Minibinder design against an HTH gntR-type domain-containing protein

The target was an HTH gntR-type domain-containing protein from Bacillota.

Target sequence: MPKYKKIADKIRDKIMTHEYPIGTKLPYEYVLCVNYHCNKETMKKALDILVKEGLIIRRRGAGTFIKDISLDDKPNSIFNRSLTKRFETSKVSSDVIEFEVIPCDEFLAGKLQIEIGDFVYHIIRNRYVDGKPYLIDISYIPLNQIPNLKIQILKGSIYDYISKELNLKLQSCHISISSALSTSLEQDFLGLKENEPYIQEEQVAYLSNNTIFEYTLSRYHYAHYEFQTIFVNG

Starting binder sequence: MRRRRRYSREEIKRILESVEKRLEKRGGPKAKQALKILRGLMKEFKEEPDEDSLEILARMARRLLAIAESD

This is the structural model for those sequences.
């Protein structure tokens, strides 16, 4: 293992154990070199690894700081996309507007990678946080992947049912974001006016065995939608 | 989707039981799959769900029958 990589590991451990507190300034590079018994070039390489990993940030003229990851609050993973993971469970409620079984058409067969005619749950839920409308979910779930959905499950977290009751492992979620003018659905349930837009997340979600278990359109009031991410050059 | 008519709990029970009987009589792979789903709905019905949930159960039961009879 290269020395700079070993030093990066040691600094990372101190960040993770809060020996270097979140949001504080790292010691100056020359102090780090003394403490870790290395030259400047080695320490620069070690710190560059930690910058690439998003653990520290350089502020021009001010130094190197432990990144305050609490500003992002939640990891960008499929486990944390459910409302009950983003908010306290007691604050989330749902009204089930539609819950039916339909035969899969050609469009859904393409989205879900199943056969035309296979049974699919079609679910529309109005989701609330703190008693206020938050989003409308329009979900399509193949019965072959997720059996025995019930209205009580739909009033809570479908992802919790999948992970905890069915013991299935979620792998990834592929998301597309778009907007459109409201229809009667969003006007009735999100309080949008006729000429106001909704923001839509179109999602395809995968199990660890690479099968698709859900195709969902999540529609938000435009005023309350925010999406943040970090693109990192390698 | 618009509601057509509210049904009493007893009317919904009769709808569920009627759909079960017709799916059993029809047979075949789609009817067998529909019957498994229906029996899950019948268990949920016995848990005494609220009026809106009862209407959803009745609509799904009729949908399952229509799908099984369409070929």
């Amino acid at each position: 293992m290269p020395k700079y990589k070993k030093i990066a590991d040691k600094i990372r451990d101190k960040i993770m154990t809060h020996e270097y507190p979140i949001g504080t300034k790292l010691p100056y590079e020359y102090v780090l070199c003394v403490n870790y018994h290395c030259n400047k070039e080695t320490m620069k390489k070690a710190l560059d690894i930690l910058v690439k990993e998003g653990l520290i940030i350089r502020r021009r003229g001010a130094g190197t700081f432990i990144k305050d990851i609490s500003l992002d609050d939640k990891p960008n993973s499929i486990f944390n996309r459910s409302l009950t993971k983003r908010f306290e469970t007691s604050k989330v409620s749902s009204d089930v507007i539609e819950f039916e079984v339909i035969p899969c058409d050609e469009f859904l067969a393409g989205k879900l990678q199943i056969e035309i005619g296979d049974f699919v749950y079609h679910i529309i839920r109005n989701r609330y946080v703190d008693g206020k409308p938050y989003l409308i979910d329009i979900s399509y779930i193949p019965l072959n992947q997720i059996p025995n959905l019930k209205i009580q499950i739909l009033k809570g977290s479908i992802y919790d049912y999948i992970s905890k009751e069915l013991n299935l492992k979620l792998q990834s979620c592929h998301i597309s974001i778009s907007s459109a003018l409201s229809t009667s659905l969003e006007q009735d349930f999100l309080g949008l006016k006729e000429n106001e837009p909704y923001i839509q997340e179109e999602q395809v979600a995968y199990l660890s065995n690479n099968t698709i278990f859900e195709y969902t359109l999540s529609r938000y009031h435009y005023a309350h939608y925010e999406f943040q991410t970090i693109f990192v050059n390698g | 989707m618009r509601r057509r008519r509210r049904y009493s709990r007893e009317e919904i029970k009769r709808i569920l039981e009627s759909v079960e009987k017709r799916l059993e009589k029809r047979g075949g792979p789609k009817a067998k799959q529909a019957l498994k789903i229906l029996r899950g709905l019948m268990k949920e019905f016995k848990e005494e769900p609220d009026e809106d949930s009862l209407e959803i159960l009745a609509r799904m039961a009729r949908r399952l029958l229509a799908i099984a009879e369409s070929d």

All structures and effects described here were computed from models of the binding interface, and none was measured.

The first design made G40T in the binder's second helix, where glycine had no lasting contact with the target. Predicted binding was much stronger, and this design replaced the start as the incumbent, the best so far. T40 lay against target N148 and hydrogen bonded to it, although binder I37 lost touch with target V101 and F119. Threonine's hydroxyl and methyl groups probably filled an unused space beside this polar loop residue.

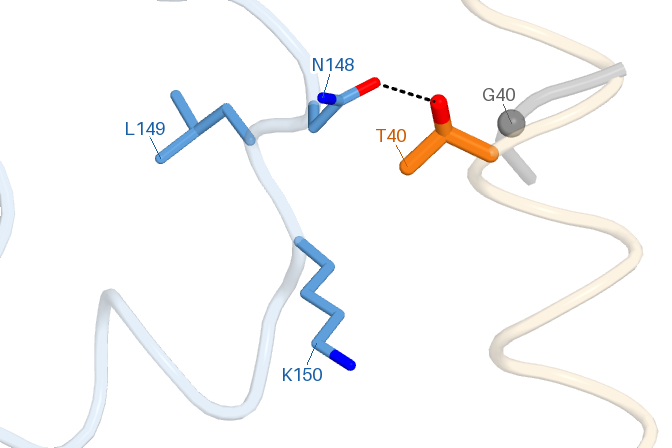
G40T beside target N148, L149 and K150, with the old residue in gray, the new one in orange and the target's residues in blue. Dashes in these pictures mark polar contacts in a single prediction; the discussion ignores those that don't recur across predictions.

K30E and M60L came together. K30 had rested on target F119, and M60, in the third helix, on target F99, E100, V101 and Y121. The design was a far poorer predicted binder and could not be placed reliably on the target. Branched leucine may have lacked methionine's reach across the strand, or the charge reversal may have been at fault.

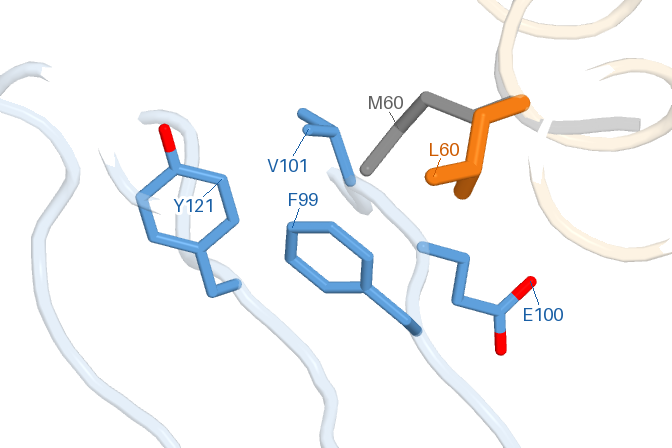
M60L near target F99, E100, V101 and Y121, with the variant overlaid on the earlier pose.

A68V enlarged a third-helix residue that made no regular target contact. Predicted binding was essentially unchanged, and the incumbent stayed. Valine did not reach the target either, and gains and losses of contact elsewhere appeared to cancel.

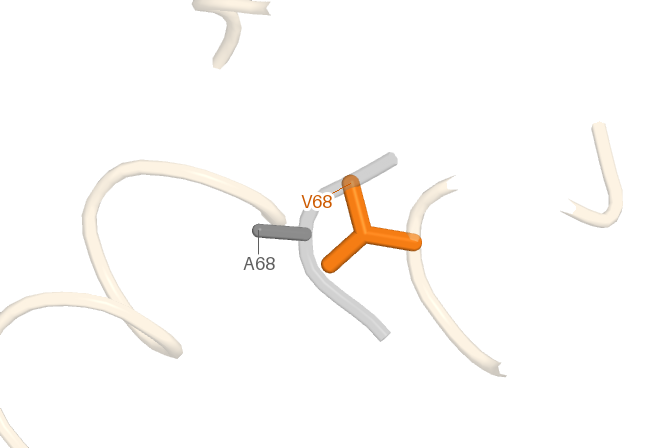
A68V, with no target residue close enough to show.

I56L altered a third-helix residue that sat against target V96, F99 and I151. The design was about level with the incumbent and was not kept. Leucine retained V96 and I151 and traded F99 for E98, suggesting that this hydrophobic patch accepted either shape.

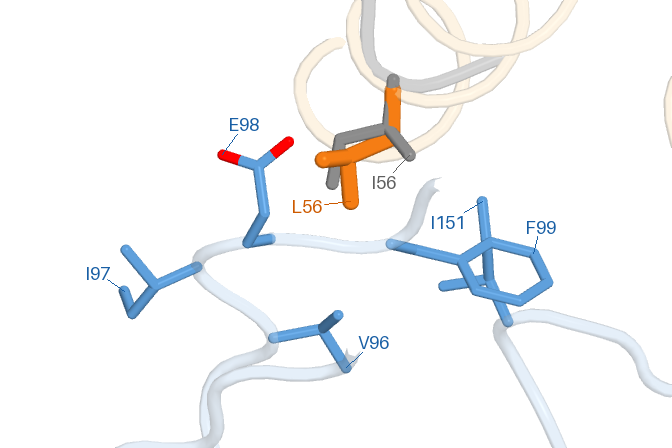
I56L among target V96, I97, E98, F99 and I151.

S53T added a methyl group to a serine that touched target I151 from early in the third helix. This made a poorer predicted binder. Threonine kept that contact and added a hydrogen bond to target K155, so the contacts did not explain the decline.

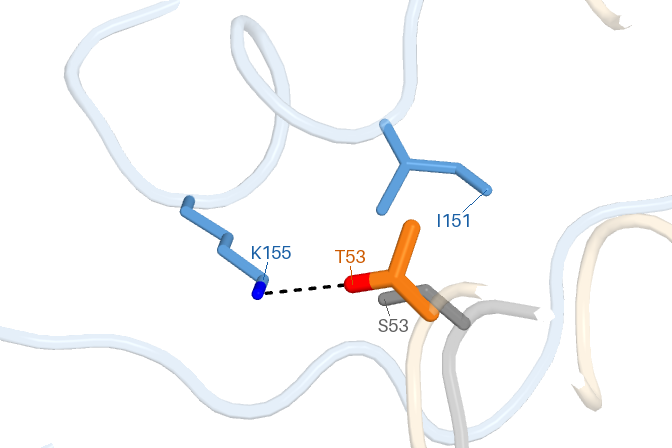
S53T beside target I151 and K155.

The next design combined R2P, K36Q, I37V and I56L. Binder R2 and K36 had no persistent target contacts, I37 leaned on target L143, and I56 on target V96, F99 and I151. Predicted binding was stronger, and all four mutations entered the incumbent. P2 stayed clear of the target, Q36 grazed target P147, and L56 held V96 and I151. V37, though smaller, now met target V101 and Y121 as well as L143. A closer fit there was a plausible cause, especially as I56L alone had been neutral, but I37V was not tested separately.

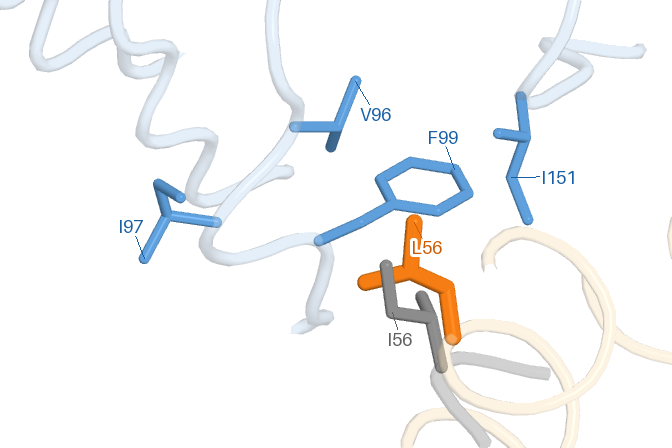
I56L beside target V96, I97, F99 and I151.

T40I and E44A replaced two polar residues of the second helix. T40 had hydrogen bonded to target N148, while E44 lay along target K150 and I151 and bonded to the backbone of I151 and Q152. The result was a much poorer predicted binder. The pose shifted, leaving I40 only brushing target Y121, P147 and L149, with A44 against L149. Binder E47 also lost its salt bridge to target K150. Neither new side chain could hydrogen bond, which probably removed anchors that had held the helix in position.

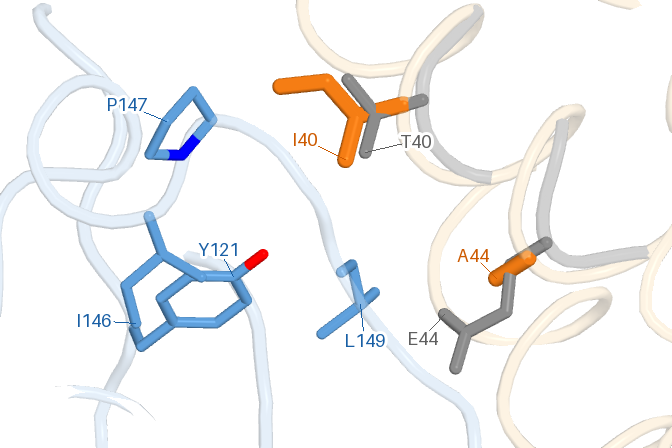
T40I and E44A near target Y121, I146, P147 and L149, with the old binder overlaid on the new pose.

L41Y put an aromatic ring in place of a second-helix leucine that just reached target F99. Predicted binding fell sharply. Tyrosine contacted target F99 and L149 and hydrogen bonded to the L149 backbone, but the salt bridge from binder E47 to target K150 disappeared, as did the contact of binder M60 with target Y121. The ring may have been too bulky, making its own contacts at its neighbours' expense.

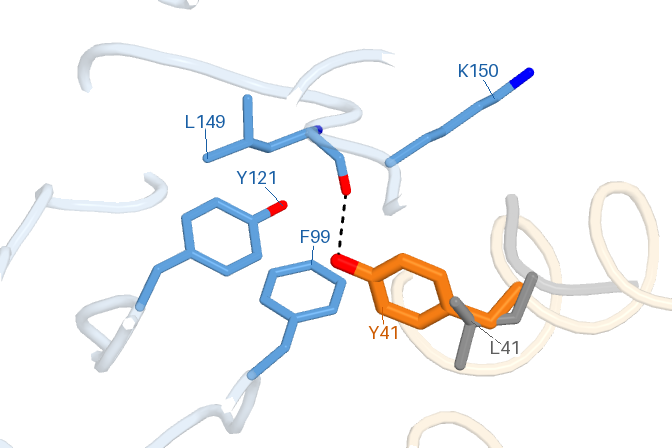
L41Y among target F99, Y121, L149 and K150.

E44I, D50N, M60F and R63Q were tried together. E44 had bonded to the target backbone at I151 and Q152, and M60 covered target F99 to V101 and Y121. D50, in the loop before the third helix, formed a salt bridge with target K155, and R63, on that helix, one with target E100. Predicted binding was far weaker, with no dependable placement of the binder. Losing so many polar links while enlarging a central residue offered several possible causes.

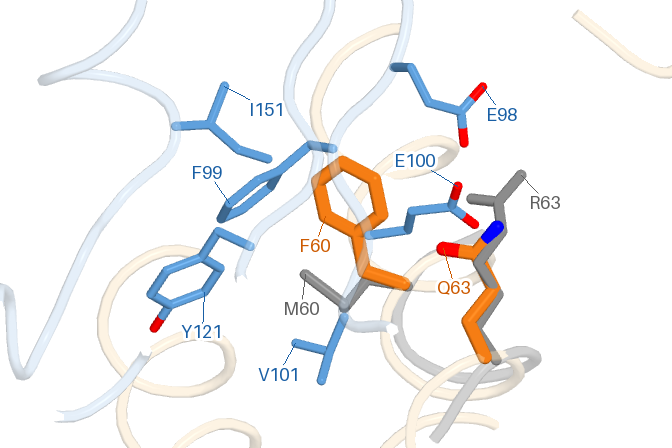
M60F and R63Q near target E98, F99, E100, V101, Y121 and I151, with the variant overlaid on the earlier pose.

L56I and R63E changed the leucine against target V96 and I151 and the arginine paired with target E100. The design was a poorer predicted binder. I56 regained target F99, but E63 put a negative charge next to E100, and binder M60 lost target V101 and Y121. Since the two residues at position 56 had earlier performed alike, repulsion was the likelier cause.

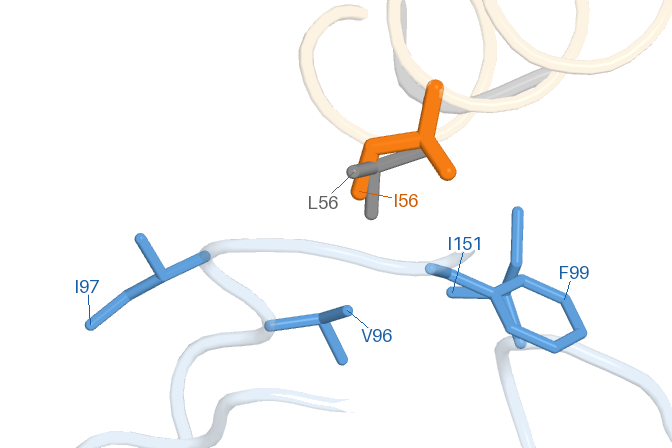
L56I beside target V96, I97, F99 and I151.

G28T and L57I changed a loop glycine with no settled target contact and a third-helix leucine resting on target I151. This design was a better predicted binder and became the incumbent. T28 remained off the target, and I57 kept I151. Binder T40 gained target K150 and binder L41 settled onto target F99, while M60 lost target Y121. The second helix may have seated better, though the credit could not be assigned to either mutation.

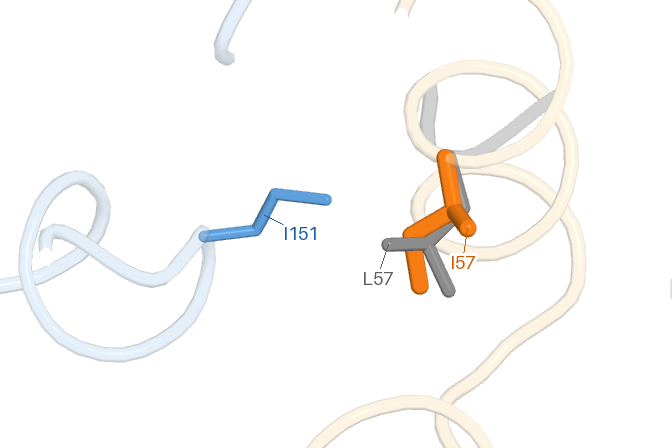
L57I beside target I151.

K13A and K32R altered lysines in the first and second helices, neither of which engaged the target. Predicted binding stayed about the same, and the mutations were dropped. The replacements also made no lasting contact, which probably explained the lack of effect.

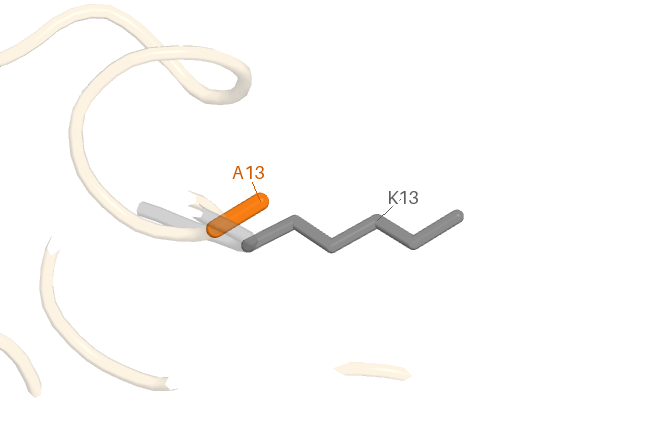
K13A, with no target residue near enough to draw.

E44M and R63F replaced the glutamate bonded to the backbone of target I151 and Q152 and the arginine that now formed salt bridges with target E98 and E100. Predicted binding was much weaker. No trustworthy pose emerged, plausibly because hydrophobic side chains could supply neither the hydrogen bonds nor the charge pairing.

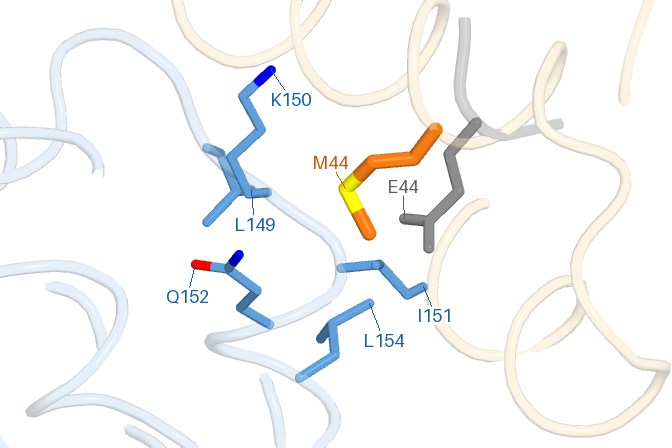
E44M near target L149, K150, I151, Q152 and L154.

Another design carried Q33F, E44D, R59N and I67F. Q33 had touched target F119 and hydrogen bonded to target N144. E44 bonded to the target backbone at I151 and Q152, R59 did so at I97, and I67 rested on target V101 and F119. It was a far poorer predicted binder, and its position on the target was uncertain. Aspartate kept the charge but may have been too short to reach the backbone, and the two new rings may have crowded F119.

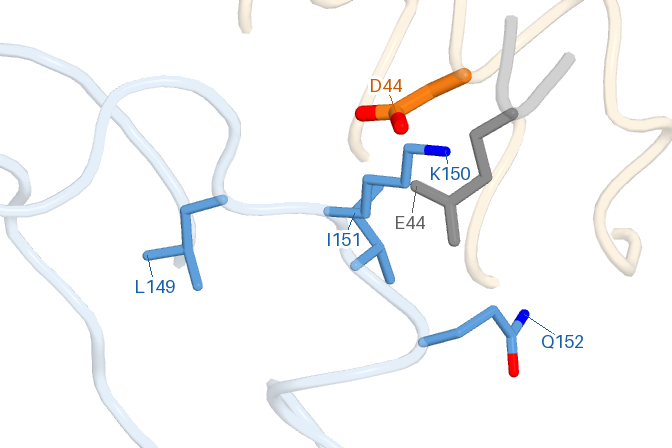
E44D near target L149, K150, I151 and Q152.

L64E changed a third-helix leucine that lay on target V101. Predicted binding weakened greatly. Glutamate hardly reached V101, and binder V37, T40 and L41 lost target Y121, K150 and F99 respectively. A new salt bridge from binder R59 to target E98 did not compensate. A charge on this hydrophobic patch probably loosened the packing of both helices.

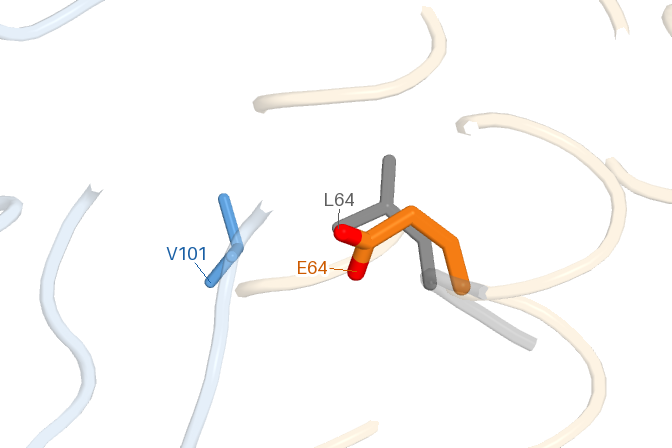
L64E beside target V101.

S53T was tried on the newer incumbent, whose serine both touched target I151 and hydrogen bonded to target K155. Predicted binding showed no real change, and serine was retained. Threonine preserved both interactions, while binder L41 gained target I151, I57 lost it, and T40 lost target K150. The extra methyl offered no advantage in either background.

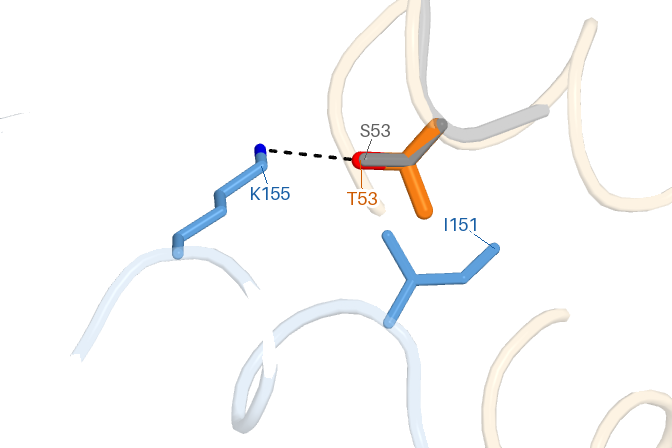
S53T next to target I151 and K155.

K30L, V37I, E44T and I67R were combined. K30 had lain on target F119 and bonded to the backbone of target G117, and V37 met target V101, Y121 and L143. E44 held the target backbone at I151 and Q152, and I67 covered target V101 and F119. The design was a much poorer predicted binder, with no reliable binding position. Lost hydrogen bonds at positions 30 and 44, or a charge on the hydrophobic patch at 67, could each have contributed.

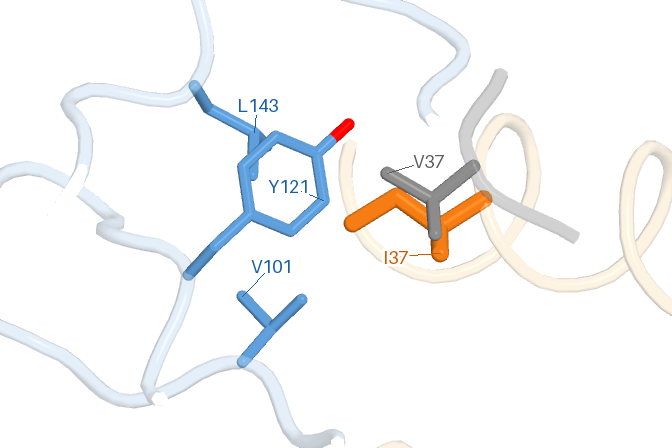
V37I among target V101, Y121 and L143.

The best design overall was the incumbent formed by G28T and L57I, which also carried R2P, K36Q, I37V, G40T and I56L. It was a far better predicted binder than the start, with a confidently modelled interface.

Final binder sequence: MPRRRRYSREEIKRILESVEKRLEKRGTPKAKQALQVLRTLMKEFKEEPDEDSLELIARMARRLLAIAESD

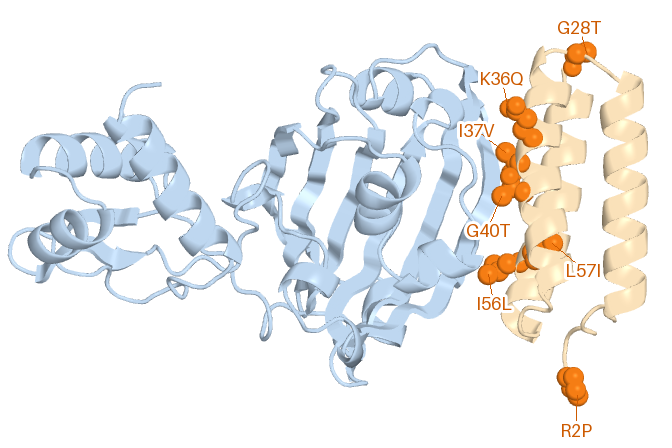
The final complex, with the target in pale blue, the binder in pale orange and the side chains that differ from the start as orange spheres.

The predictions favored a binder whose second and third helices laid aliphatic side chains over target V96, F99, V101, F119, Y121, L143 and I151. Binder V37, L41, L56, I57, M60, L64 and I67 did this job, with leucine or isoleucine tolerated at 56. Tyrosine at 41 and glutamate at 64 each greatly weakened predicted binding on their own, arguing against bulk at the first site and negative charge at the second.

Around that core, the predictions favored polar partners matched to the target. Threonine at binder position 40, facing target N148, gave the clearest single gain. Every design that replaced binder E44, which bonded to the backbone of target I151 and Q152, was a far poorer predicted binder, though each had other mutations too. The best design also paired binder E47 and D50 with target K150 and K155, kept serine at 53, and set K30 and Q33 against target F119. Facing the acidic target E98 and E100, the predictions favored keeping arginine at binder position 63 and avoiding a like charge.